The binder covers a surface of a bacterial glutamyl-tRNA amidotransferase where helices meet loops. The helices display nonpolar side chains among polar and charged ones, while the loops expose backbone that can form hydrogen bonds. Facing this surface is a 92-residue minibinder.

Target sequence: MALIDTIKQNQLEARKNQNKERLSIIQVVLSALKNESIAKQKELSDEEVIVVLQRQVKQSNDAMKDFITGKRQDLVDQTIKEIAVLSEFLPAQMSQSDVEKEVQKIIAEFGEVGPNDFGKVMGIAMSKLKGKADGNIVGATVKKSLTK

Starting binder: SDADDEARVLVIMFATYPAADGDEVTENRVVKVDVPRSADDEESLAEAVERKLREIYGPDFRVVDGLVEDMDSGDLYAIEEVDGRLRLTRIR

Every structure and outcome here is computed, with no affinity measured. Each candidate edits the current lead, the best design so far, beginning with the starting binder.

## Candidate 1

What does K32L+M71V do, placing branched nonpolar residues in the binder's second strand and a loop?

Prediction: Computed binding goes down. In the current lead, K32 hydrogen-bonds to the backbone of target S87 and L90, while M71 rests against target A84, S87 and E88. The candidate has no reliable pose, and either edit could be responsible.

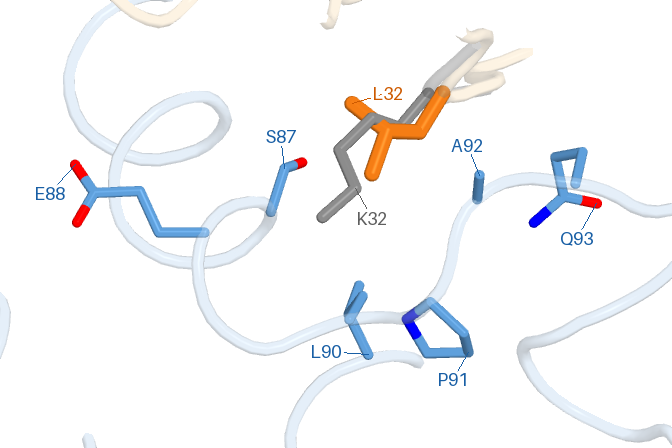
K32L, with the old side chain gray, the new one orange, and target residues including S87, L90 and Q93 blue. The close-ups each come from a single predicted structure, whose polar contacts are dashed; the text follows the consensus of the predictions, so the two can differ.

## Candidate 2

How does S1G+I56N fare, changing the binder's first residue and first helix?

Prediction: The modelled interaction gets weaker. S1 has no steady target contact, whereas I56 lies against target Q93. Making that nonpolar contact polar is the likelier cause, though the candidate's placement is uncertain.

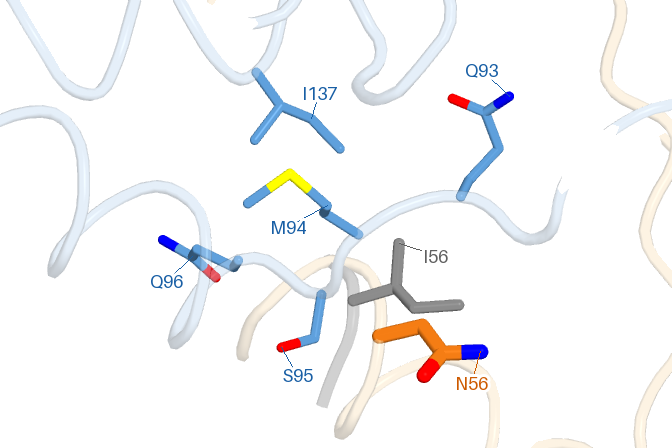
I56N beside target Q93, M94, Q96 and I137.

## Candidate 3

What happens when N28D adds a negative charge to the second strand?

Prediction: The candidate is less likely to bind, by the model. N28 touches target K65, so aspartate might seem a natural salt-bridge partner. No dependable pose supports that pairing, and the contacts leave the loss unexplained.

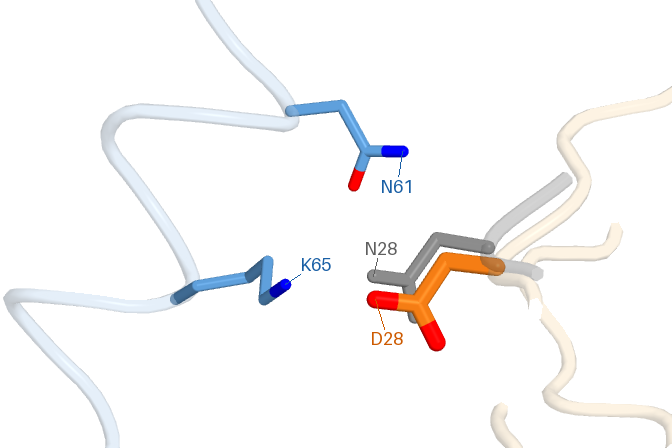
N28D laid onto the earlier design's pose, near target N61 and K65.

## Candidate 4

What comes of L10M+I56W, a flexible side chain in the first strand and a bulky ring in the helix?

Prediction: The pair is predicted to diminish binding. L10 sits on target I83 and A84, and I56 on target Q93. Both replacements remain hydrophobic, suggesting that shape matters, but the model cannot place them confidently.

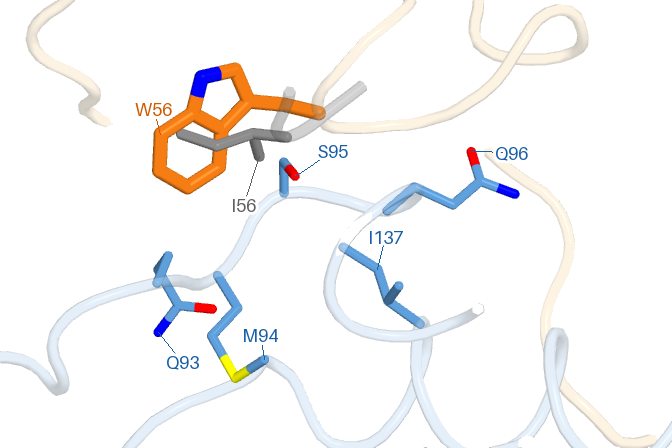
I56W near target Q93, M94, Q96 and I137.

## Candidate 5

How about L10V+D21N, which shortens a strand side chain and neutralizes a loop charge?

Prediction: Predicted affinity is lower. Valine may fall short of target I83 and A84, and asparagine gives up D21's possible attraction to target K143, which it grazes. Without a trustworthy new pose, both explanations are tentative.

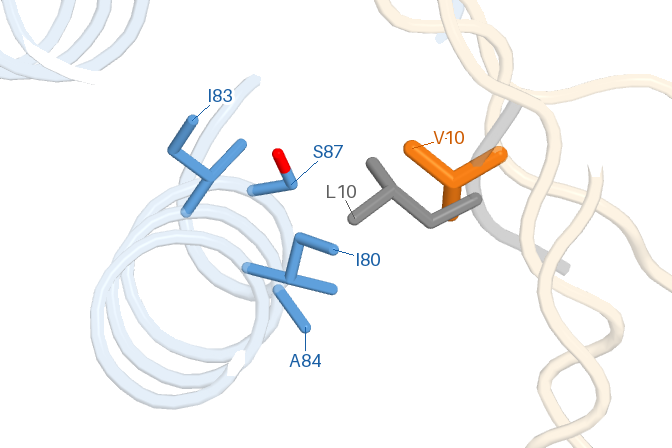
L10V with target I80, I83, A84 and S87.

## Candidate 6

What follows from E69L+I79L, putting leucine in the third and fourth strands?

Prediction: Computed binding goes up, and this becomes the current lead. E69 only skims target I80 and A84, but L69 settles against both and target I83. Replacing a charge beside this hydrophobic patch plausibly helps. Binder position 79 has no steady target contact before or after, though its contribution cannot be separated.

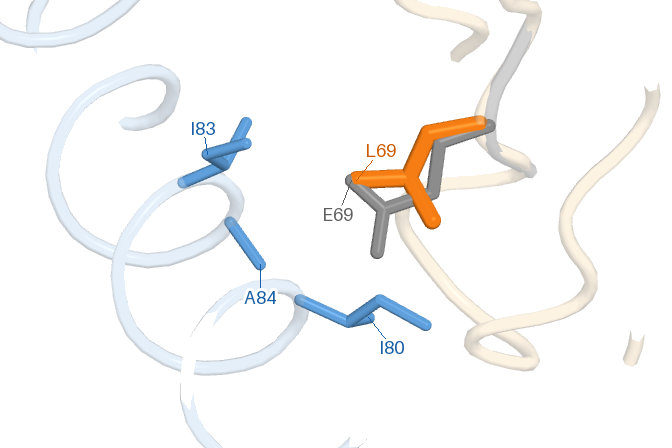
E69L by target I80, I83 and A84, with the old binder laid onto the new pose.

## Candidate 7

What does the helix edit I56M do alone?

Prediction: The modelled interaction gets much weaker. Isoleucine's contact with target Q93 gives way to an uncertain pose. Methionine is similarly sized and nonpolar, so isoleucine's stiffer, branched shape may be what this site needs.

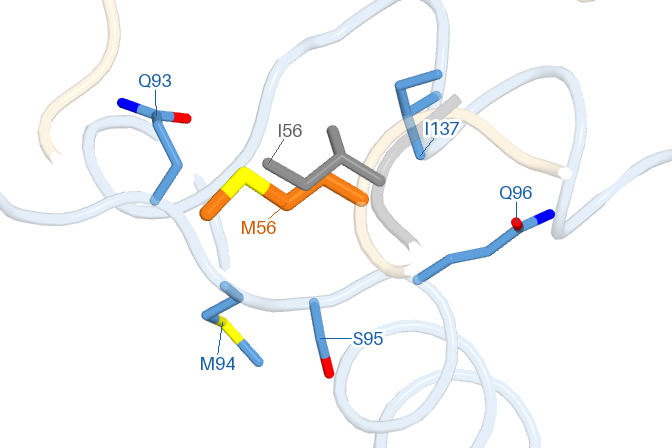
I56M beside target Q93, M94, Q96 and I137.

## Candidate 8

How does R92M, removing a positive charge from the last strand, turn out?

Prediction: Predicted affinity is lower. R92 forms a salt bridge with target D77, while M92 instead leans on target Q73 and V76. Binder L69 also loses target I83. The new packing apparently cannot repay those losses.

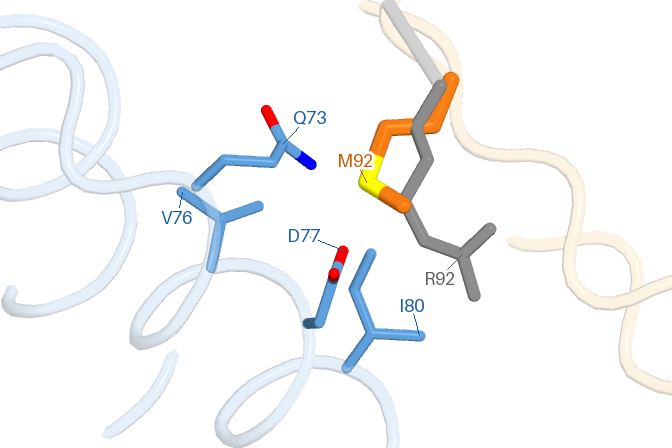
R92M among target Q73, V76, D77 and I80.

## Candidate 9

What if R29Y+I56W puts aromatic rings in the second strand and the helix?

Prediction: Computed binding goes down sharply. Tyrosine cannot reproduce R29's salt bridge with target D134, and tryptophan may crowd target Q93. No convincing pose emerges, so the blame remains unassigned.

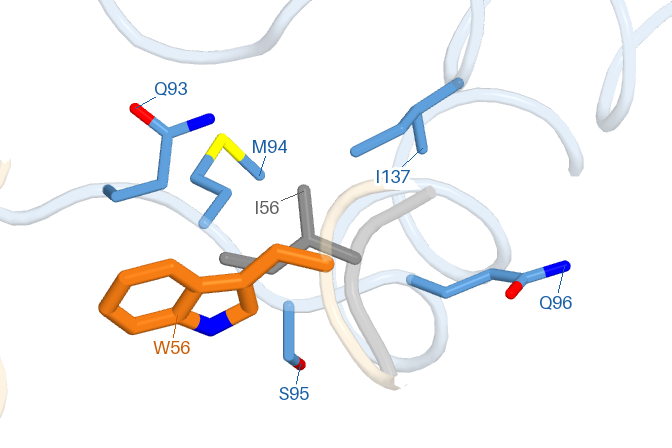
I56W with target Q93, S95, Q96 and I137.

## Candidate 10

What is the effect of A19D+R29L, adding an acid to the first strand and removing a base from the second?

Prediction: The pair is predicted to boost binding, and both edits join the current lead. D19 makes fuller contact with target N136 than alanine does. L29 surrenders the salt bridge and only brushes target D134, so that bridge appears dispensable here. Meanwhile, binder Y17 gains a hydrogen bond to target N136, and the backbone of binder N28 gains one to target K58. These indirect gains may explain the result.

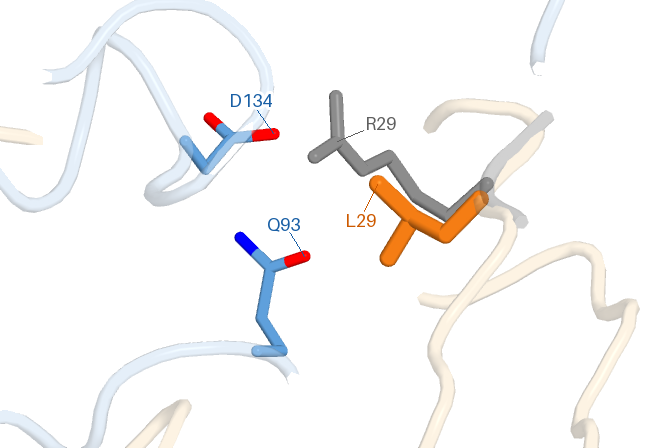
R29L near target Q93 and D134.

## Candidate 11

Where does E27S+V31N, with small polar residues in the second strand, take the design?

Prediction: It is less likely to bind, by the model. S27 removes a negative charge close to target D134 but makes no steady contact. N31 touches target Q93, as valine does. The contacts offer little explanation, though asparagine's poorer suitability for strands may count.

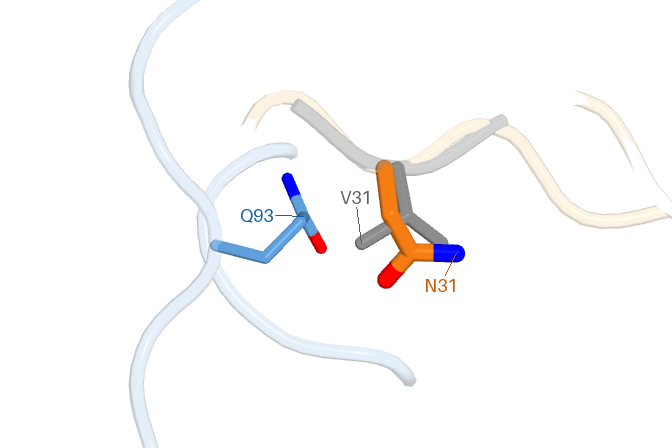
V31N next to target Q93.

## Candidate 12

How does N28A+K32Q play out along the same strand?

Prediction: Predicted affinity is far lower. A28 loses the backbone hydrogen bond and packing with target K58. Q32 loses lysine's hydrogen bonds to the backbone of target S87 and L90, plus the backbone pairing with target Q93. The strand seems to loosen at both positions.

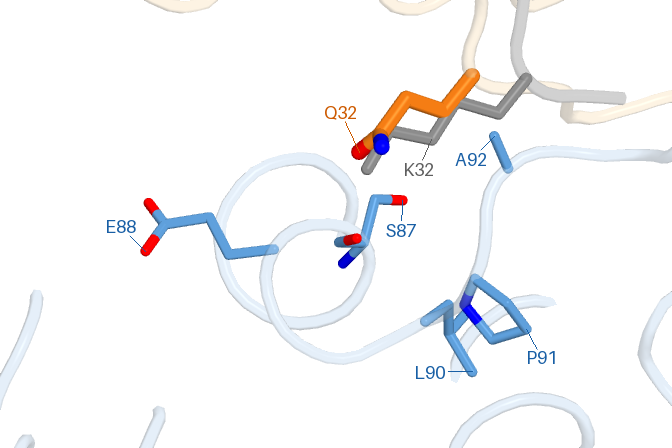
K32Q beside target S87, L90, P91 and A92.

## Candidate 13

What about L29V+K32L, a nonpolar pair in the second strand?

Prediction: Computed binding is about unchanged, and the current lead stays. Binder position 29 remains marginal. L32 loses lysine's side-chain hydrogen bonds but nestles against target S87, L90, P91 and A92, keeping the backbone pairing with target Q93. That may be why leucine is tolerated here. It also casts suspicion on M71V in candidate 1, although the surrounding design differs.

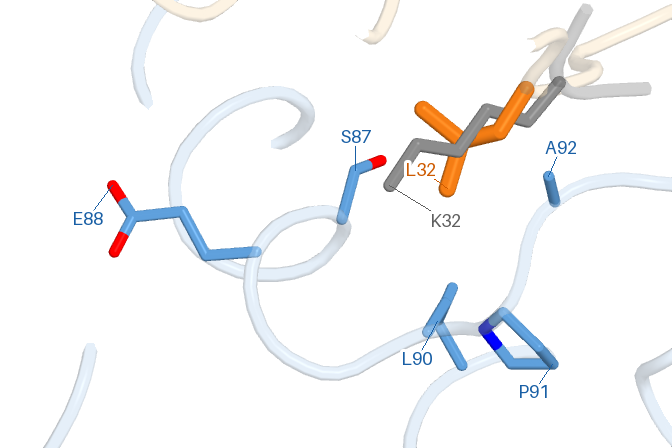
K32L alongside target S87, L90, P91 and A92.

## Candidate 14

What does E55Y do, swapping an acid for an aromatic ring in the helix?

Prediction: The edit is predicted to diminish binding greatly. E55 shares a backbone-to-backbone hydrogen bond with target Q96, which Y55 hardly reaches. Binder L69 also loses target I80. The ring may shift how the binder sits, breaking a bond that involves no side chain.

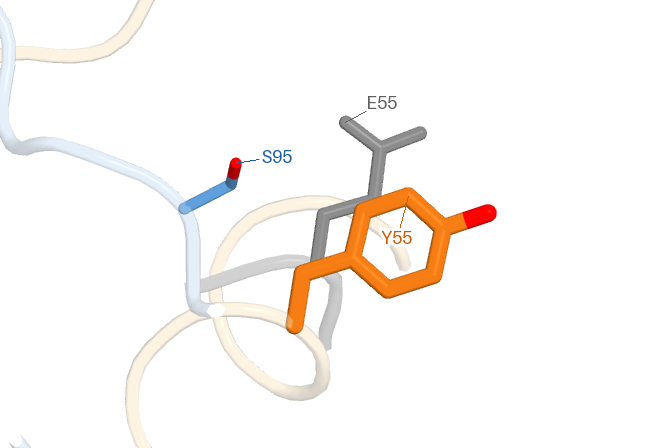
E55Y near target S95.

## Candidate 15

How does Y17N, a smaller polar residue in the first strand, fare?

Prediction: The candidate is far less likely to bind, by the model. Y17 hydrogen-bonds to target D134 and N136 and lies against N136 and I137. N17 keeps only a glancing contact with I137, which binder Y57 stops resting on. Asparagine seemingly lacks the necessary reach and surface.

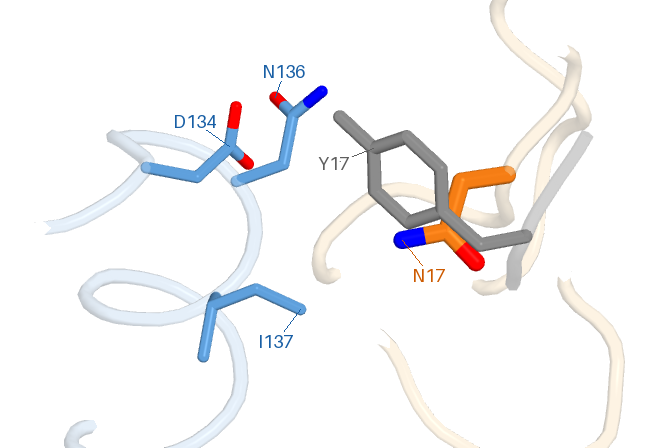
Y17N with target D134, N136 and I137.

## Candidate 16

What happens with I56T+R92Y, bringing hydroxyl groups to the helix and last strand?

Prediction: Computed binding goes down steeply. T56 trades firm contact with target Q93 for faint touches around that loop. Y92 stays against target Q73, D77 and I80 but cannot form the salt bridge. Both positions are sensitive to single edits, so both may contribute.

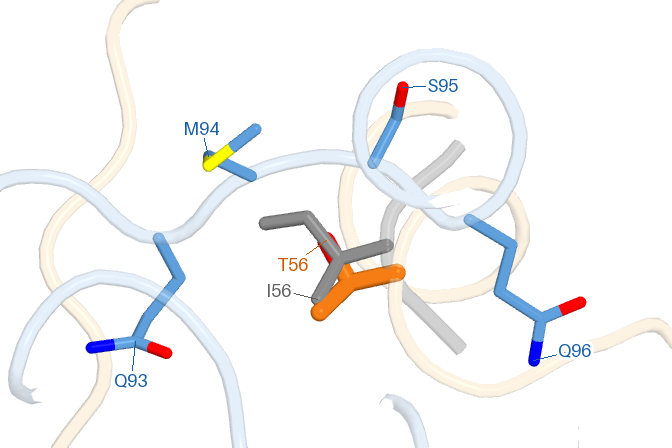
I56T beside target Q93, M94, S95 and Q96.

## Candidate 17

What comes of D34V, replacing an acid in the second strand?

Prediction: The modelled interaction gets stronger, and the edit is kept. D34 has no steady contact, and V34 merely grazes target A92. Elsewhere, binder L10 gains target I83 and A84, binder N28 trades its hydrogen bond to target K58 for contact with K65, and binder I12 loses target V57 and N61. These mixed changes give no clear cause, though valine's preference for strands may help.

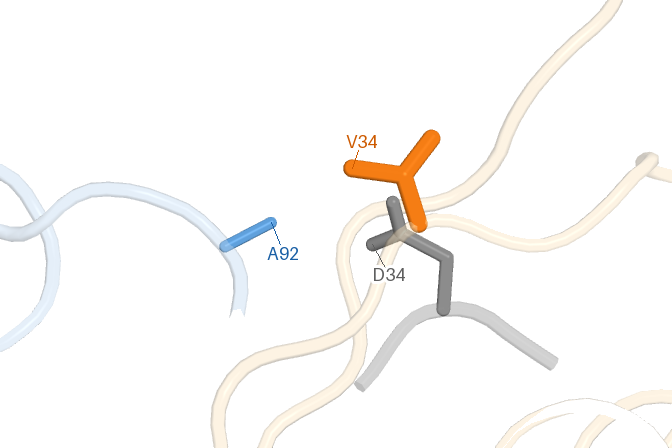
D34V next to target A92.

## What this target wants

The best design is candidate 17, carrying A19D+R29L+D34V+E69L+I79L. Its interface is confidently modelled, and its predicted affinity is far higher than the starting binder's.

Final binder: SDADDEARVLVIMFATYPDADGDEVTENLVVKVVVPRSADDEESLAEAVERKLREIYGPDFRVVDGLVLDMDSGDLYALEEVDGRLRLTRIR

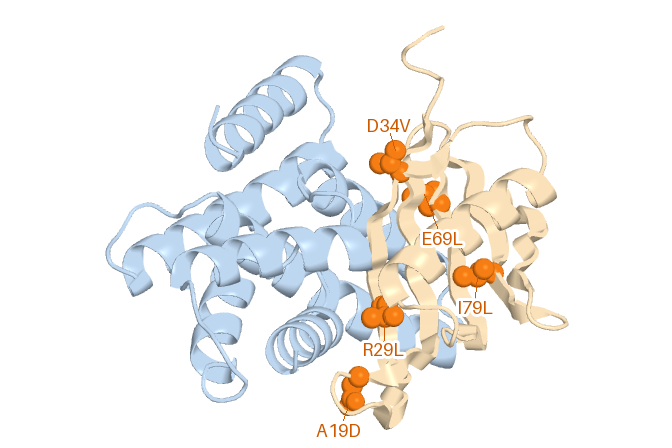
The final complex, with the target pale blue, the binder pale orange and side chains that differ from the start as orange spheres.

The predictions favor nonpolar side chains over the target's hydrophobic helix patches. Binder L10, I12, V30 and L67 cover target V57, M64, I80, I83 and A84, with binder M71 against target S87 and E88. Leucine at binder position 69 appears useful too, although its contacts are not evident in the final model.

Along the target's loop, the predictions favor backbone hydrogen bonds from binder K32 to target Q93 and from binder E55 to target Q96, with isoleucine at binder position 56. Around target D134, N136 and I137, they favor binder Y17's ring and hydrogen bonds, with binder D19 alongside and D21 forming a salt bridge to target K143. Arginine is preferred at binder position 92, though its salt bridge appears only in earlier models.

By the model, the things to avoid in the binder are replacing I56, shrinking Y17, putting tyrosine at 55 or aspartate at 28, and disturbing the backbone pairing with the target's loop.